Q: What surface of the target does this binder cover? The target is a GGDEF domain-containing protein from unclassified Candidatus Rokubacteria, and the design is a 67-residue minibinder.

Target sequence: MRYVVSLVCLGIDETGRAAWPASELAQRVAPSIRATDAISARNGDCITMLLVDAEDTNLPTIMDRLTPGLEGIPWSAGGACYPKTAANADELLKQAETMMARAKVDGGRRFYLPA

Starting binder: MDKFKFYKKLIEKAGVKKKLAKKFKKDMKKVEKNGPDSEDQFEFVFTLLEVLIEIINKGIPLDEFKN

A: It covers a largely hydrophobic sheet face, including target V5, L7, L50 and V52, the adjoining helix at A89 to L93, and nearby loops. The binder's third helix supplies most contacts, flanked by its first and fourth. All structures and binding changes here are computed by a prediction model, not measured.

Q: Take the binder replacements D37S, E50K, N57A and K66Y. D37 has no lasting contact, E50 grazes target A89, N57 hydrogen-bonds to target Y82, and K66 forms a salt bridge with target D53. Should this variant bind worse than the start?

A: No, it should bind far better, and it becomes the baseline, the design that subsequent variants build on. Y66 rests on target T36 and V52, K50 on A89, and binder P61 on Y3. A57 only grazes Y82, and S37 stays free. Added nonpolar contact may outweigh the lost polar bonds, though no single replacement can take the credit.

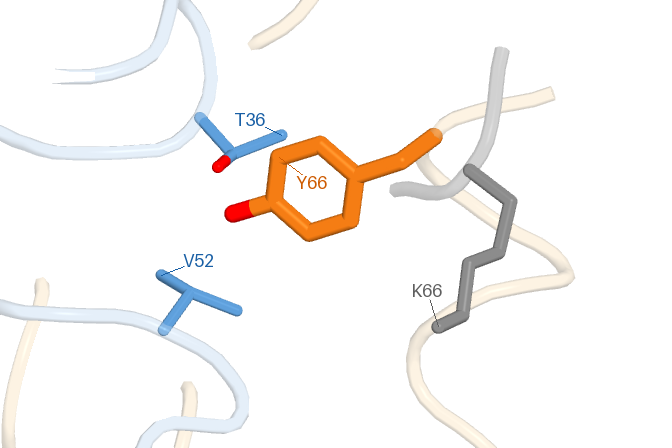
K66Y beside target T36 and V52, with the old binder laid onto the new pose, the old side chain gray, the new orange and target residues blue. Each close-up shows one of several predicted models, with close polar atoms joined by dashes; the text counts only contacts that most of the models share.

Q: Are F42L, I53A, I56S and D63E bad news? In the third helix, F42 contacts target S40, R42, T48 and L93, I53 meets Y82, N88 and A89, and I56 covers Y3 to V5 and Y82. Binder D63 brushes target Y3.

A: Yes, predicted binding is far worse, with no reliable placement of the binder. Shrinking three hydrophobic side chains together probably removes too much of the interface core.

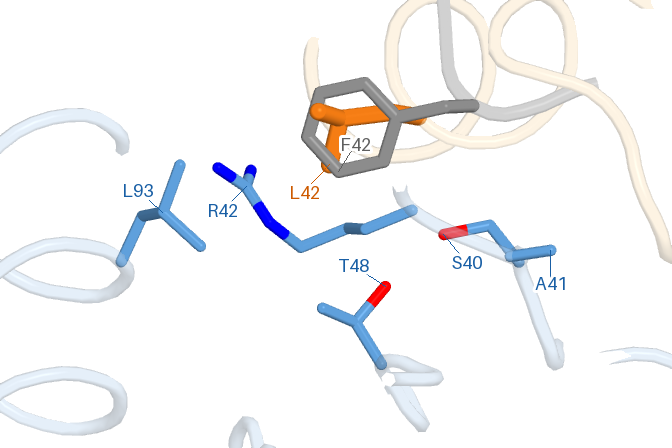
F42L with target S40, R42, T48 and L93.

Q: Do L49R, L62M, D63L and Y66M make a weaker or stronger partner? L49 nestles among target V5, L7, L50, A89 and L92. In the fourth helix, L62 and D63 skim target Y3, while Y66 covers T36 and V52.

A: Far weaker, the prediction suggests, and no dependable arrangement emerges. Burying arginine's charge in a hydrophobic pocket is the likeliest cause.

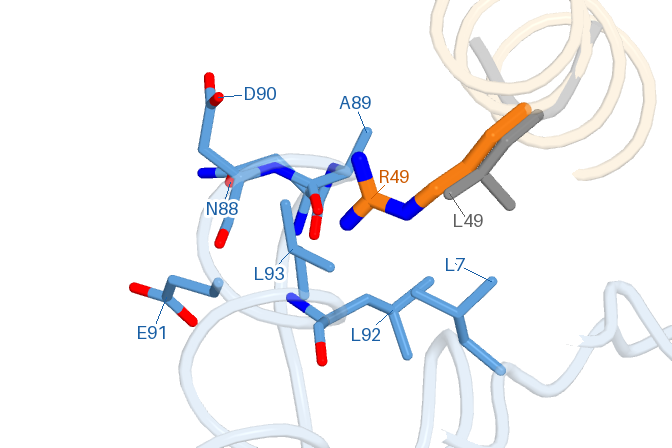
L49R, laid onto the earlier design's pose, near target L7, A89 and L92.

Q: Would F42Y, L48V, I56Y and L62F be preferred over the baseline? F42 lies against target T48 and L93, L48 against L50, and I56 against V4 and V5, while L62 makes only glancing contact.

A: No, the baseline is predicted to bind far better. Y42 hydrogen-bonds to target R42 but leaves T48 and L93, and Y56 trades V4 and V5 for R2 and P83. V48 keeps target L50, and F62 meets Y3 and V52. The tyrosines may fit these hydrophobic sites poorly.

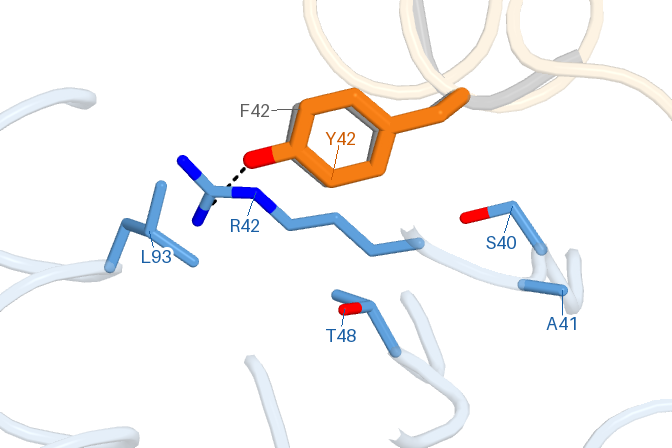
F42Y among target R42, T48 and L93.

Q: What is expected of K3Y, I56F and P61F? K3, in the first helix, hydrogen-bonds to target D37's backbone, and both I56 and loop residue P61 touch target Y3.

A: Probably much diminished binding. F56 keeps its neighbors and adds target M1, but the bond to D37 disappears, F61 finds no stable partner, and binder Y66 leaves target T36 and V52. The added bulk may dislodge the binder's flank.

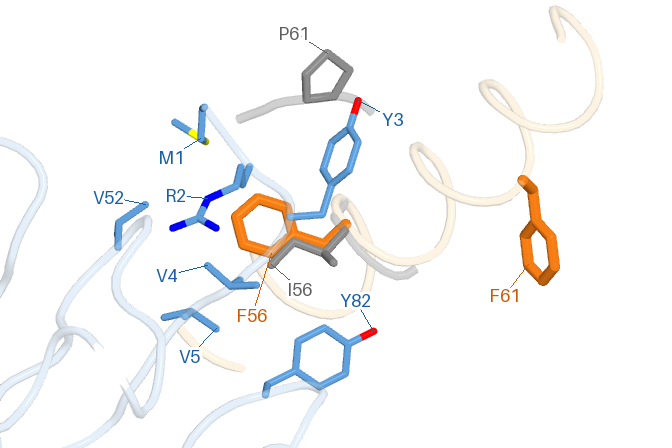
I56F and P61F with target M1, Y3, V5 and Y82.

Q: Tell me whether V45M, F46I and L52V leave the binder holding the target better or worse than the baseline. In the third helix, V45 touches target A38, S40 and L50, F46 covers A89, D90 and L93, and L52 meets L50.

A: Worse, as modelled. M45 exchanges target A38 for T48, V52 shifts to V5, and I46 merely grazes L93. Losing the ring's broad cover of the target helix plausibly contributes.

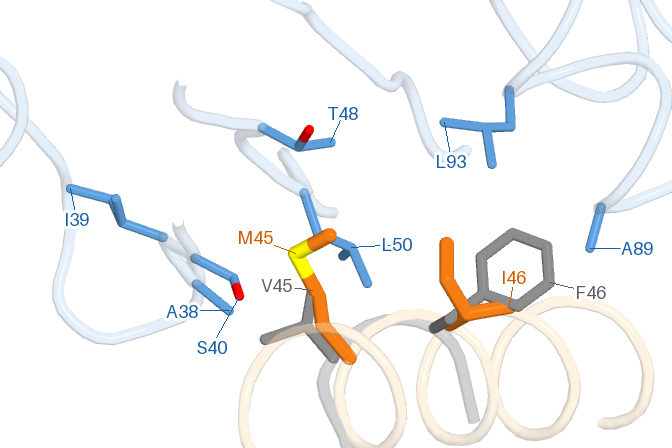
V45M and F46I with target T48, L50, A89 and L93.

Q: Should F46R, L49I and I56M bind worse than the baseline? F46 covers the target helix, L49 fills the central pocket, and I56 lies on target Y3 to V5.

A: Yes, far worse by prediction. R46 retains only target L93, and I49 gains L93 but loses V5 and L92, while M56 keeps the same partners. Charge at 46 and altered branching at 49 may spoil the fit.

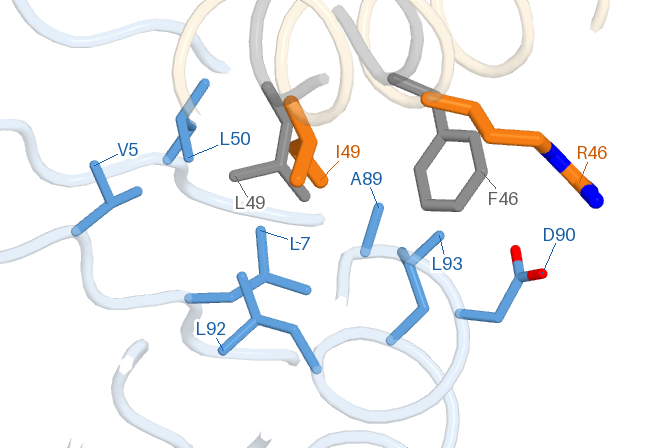
L49I and F46R with target L7, L50, A89 and L93.

Q: Is combining F46V, L49Y, I56Y and D63S bad news? The first three hold those same hydrophobic sites, and D63 skims target Y3.

A: Yes, very bad news in the prediction. V46 and S63 lack steady contacts. Y49 hydrogen-bonds to target A89's backbone, but both new tyrosines miss target V5, and binder K3 and Q41 lose their hydrogen bonds. Oversized rings may shift the helix.

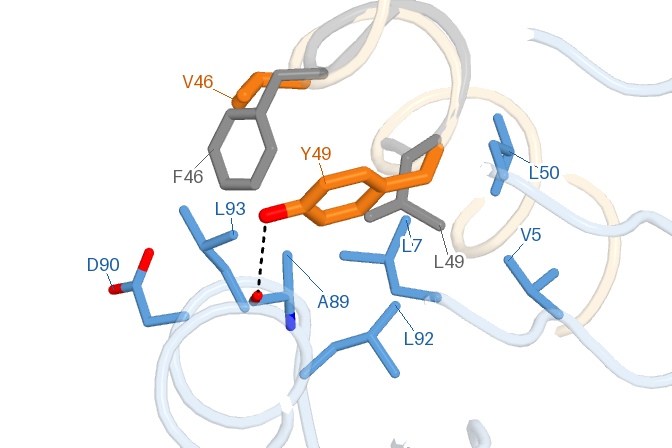
L49Y and F46V with target V5, L7, A89 and L92.

Q: Is the G35N, L62F and Y66L variant a weaker or stronger partner? Loop residue G35 is free of the target, L62 brushes target Y3, V4 and V52, and Y66 rests on T36 and V52.

A: Weaker, it appears from the model. F62 settles against target Y3, V52 and D53, but neither N35 nor L66 holds a contact. The new ring apparently cannot compensate for the lost one.

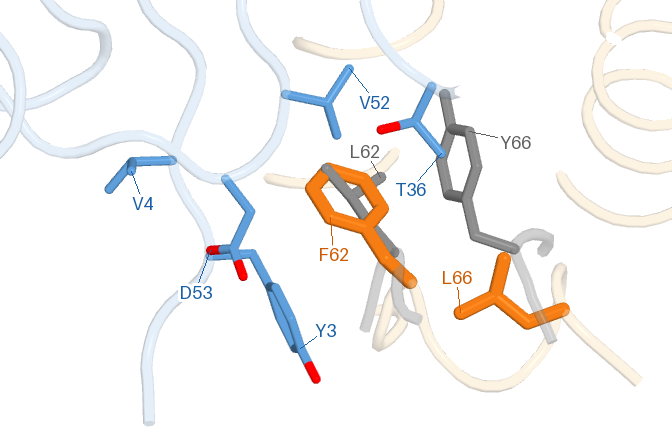
L62F and Y66L with target Y3, T36, V52 and D53.

Q: Would M1F, K3R and S38E be preferred? Binder M1 has no lasting contact, K3 bonds to target D37's backbone, and S38, early in the third helix, grazes target S40 and A41.

A: Yes, this variant is predicted to bind better and becomes the baseline. F1 lies on target A35, and E38 meets A41 and hydrogen-bonds to G44's backbone. R3 only brushes A35, and binder Q41 loses target I39 and S40. The new edge contacts may together outweigh those losses.

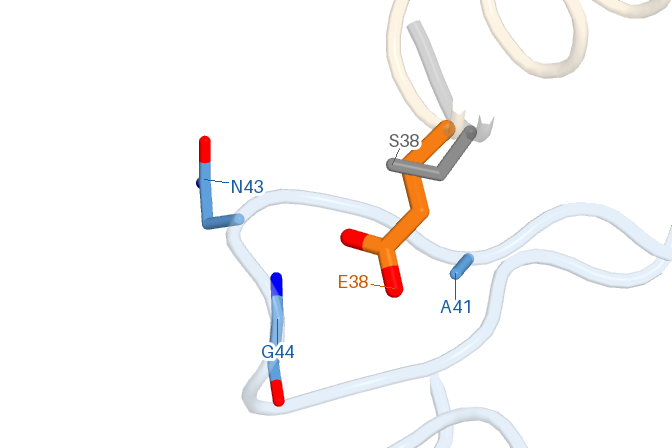
S38E beside target A41, N43 and G44.

Q: What is the expected outcome of F46Y, G59H and L62E? F46 covers target A89, D90 and L93, loop residue G59 skims Y3, and L62 now shares a backbone hydrogen bond with target R2.

A: Probably diminished binding. Y46 hydrogen-bonds to target D90 and H59 meets Y3, but E62 disengages, as does binder Y66. A negative charge at 62 may unsettle the fourth helix.

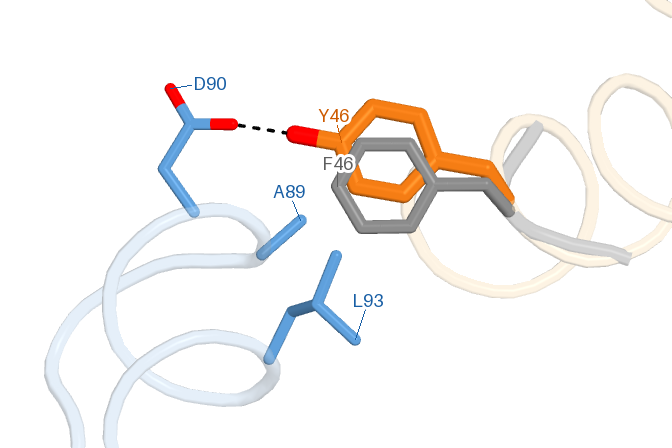
F46Y with target A89, D90 and L93.

Q: Tell me whether the variant with F1Y, Y7H and Y66L binds the target better or worse than the baseline. F1 touches target A35, Y7 in the first helix grazes target A38, and Y66 covers T36 and V52.

A: Much worse, as computed. Y1 and H7 just skim target A35, while L66 reaches T36 and D53 but misses V52. Leucine seems a poor substitute for the broad ring.

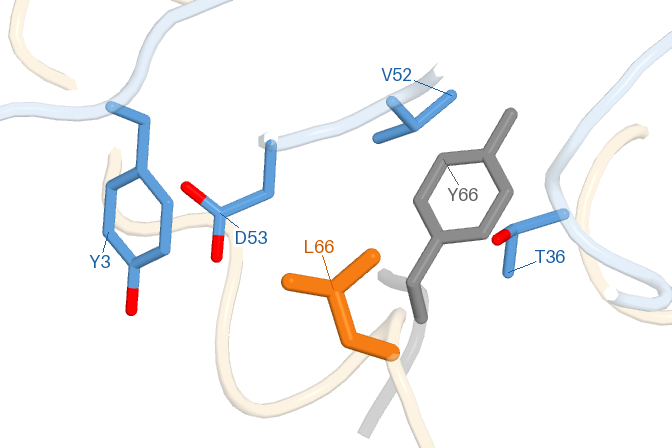
Y66L with target T36, V52 and D53.

Q: Should F1L, E38R and P61V bind worse than the baseline? F1 rests on target A35, E38 engages A41 and G44, and P61 touches Y3.

A: Yes, far worse is the prediction. L1 and V61 lose their hold, and R38 instead meets target A30 and I33 and bonds to the backbones of R34 and D37. Such different partners suggest that the binder shifts to a poorer position.

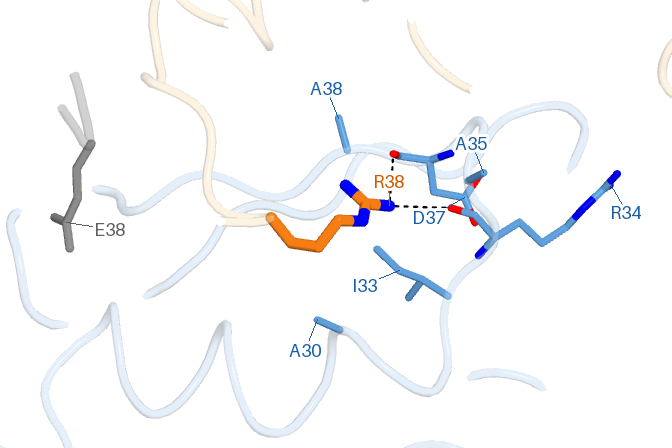
E38R near target A30, I33, R34 and D37, with the old binder laid onto the new pose.

Q: Are F1M, A57D, L62H and Y66N bad news? F1 touches target A35, A57 grazes Y82, L62 bonds to R2's backbone, and Y66 covers T36 and V52.

A: Yes, predicted binding falls sharply. D57 hydrogen-bonds to target Y82, and H62 to R2, Y3 and D53, but binder M1 comes free and N66 only brushes Y3. Polar bonds, which compete with water, may not repay the lost nonpolar contact.

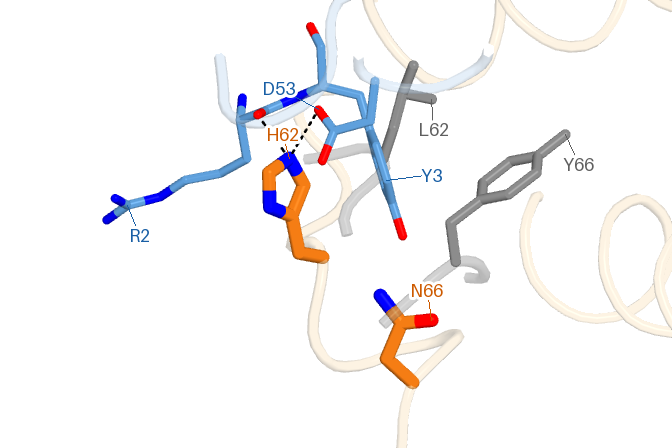
L62H and Y66N near target R2, Y3 and D53, with the old binder laid onto the new pose.

Q: Do G35N, A57K and Y66K give a weaker or stronger partner? G35 has no regular contact, A57 skims target Y82, and Y66 lies on T36 and V52.

A: Far weaker, by prediction. N35 stays free and K57 leans on target Y82. K66 keeps T36 and forms a salt bridge with D53, but loses V52 and approaches positively charged target R34. Repulsion and lost packing may outweigh the bridge.

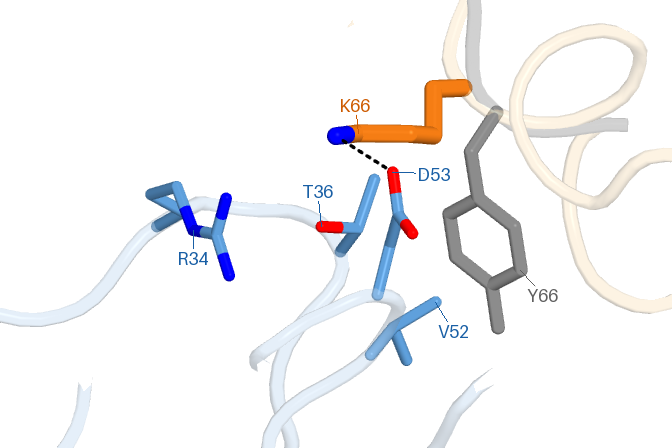
Y66K with target R34, T36, V52 and D53.

Q: Would F1M, E38S and I56N be preferred? F1 meets target A35, E38 holds A41 and G44, and I56 covers Y3 to V5 and Y82.

A: No, the baseline is expected to bind far better. Binder M1 only grazes A35, S38 loses the G44 bond, and N56 bonds to target Y3's backbone but abandons V4 and V5. Those valines probably need a nonpolar neighbor.

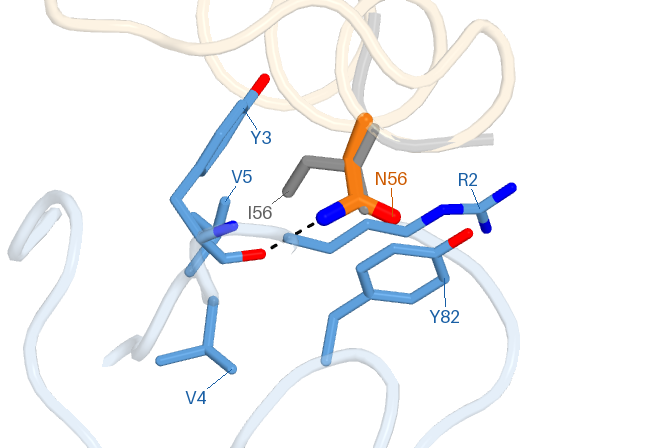
I56N with target Y3, V4, V5 and Y82.

Q: What is expected from L49P, I56F, A57Y and P61F? L49 fills the central pocket, I56 and P61 touch target Y3, and A57 brushes Y82.

A: Probably greatly diminished binding, with no trustworthy pose from which to read contacts. Proline likely distorts the third helix while leaving the pocket underfilled.

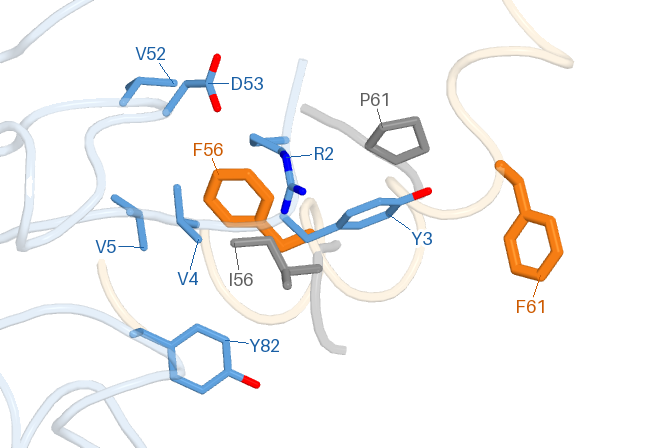
I56F and P61F, laid onto the earlier design's pose, near target Y3, V52 and Y82.

Q: Tell me whether F1I, R3A, F42I and I60L leave the binder engaging the target better or worse than the baseline. F1 rests on target A35 and R3 grazes it, F42 engages target S40, R42, T48 and L93, and loop residue I60 skims Y3.

A: Far worse, as modelled. I1 comes free, and I42 touches target A41 and R42 but misses T48 and L93. A3 and L60 remain marginal. Isoleucine seemingly lacks phenylalanine's reach.

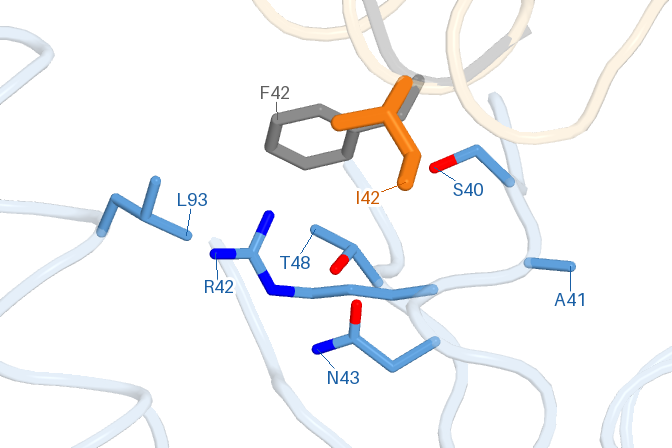
F42I with target A41, R42, T48 and L93.

Q: Which design comes out best overall?

A: The one carrying D37S, E50K, N57A and K66Y, plus M1F, K3R and S38E. It is predicted to bind far better than the start, with a confidently modelled interface.

Its sequence: FDRFKFYKKLIEKAGVKKKLAKKFKKDMKKVEKNGPSEEDQFEFVFTLLKVLIEIIAKGIPLDEFYN

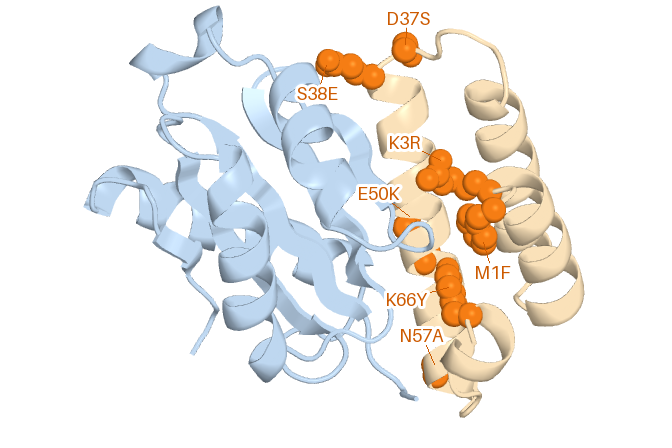
The whole final complex, with the target pale blue, the binder pale orange and side chains that differ from the start as orange spheres.

Q: What does this target want from a binder?

A: The predictions favor a closely fitted hydrophobic helix face: phenylalanines at binder 42 and 46, leucine at 49 in the central pocket, isoleucines at 53 and 56, and support from V45, L48 and L52. Around that core, they favor Y66 on target T36 and V52, P61 on target Y3, F1 on target A35, and E38 bonding to target G44's backbone. Because the replacements come in groups, these individual preferences are inferences.

The predictions disfavor shrinking the core side chains, placing charge or proline among them, crowding 49 or 56 with aromatic rings, and giving up nonpolar contact for extra hydrogen bonds or a salt bridge.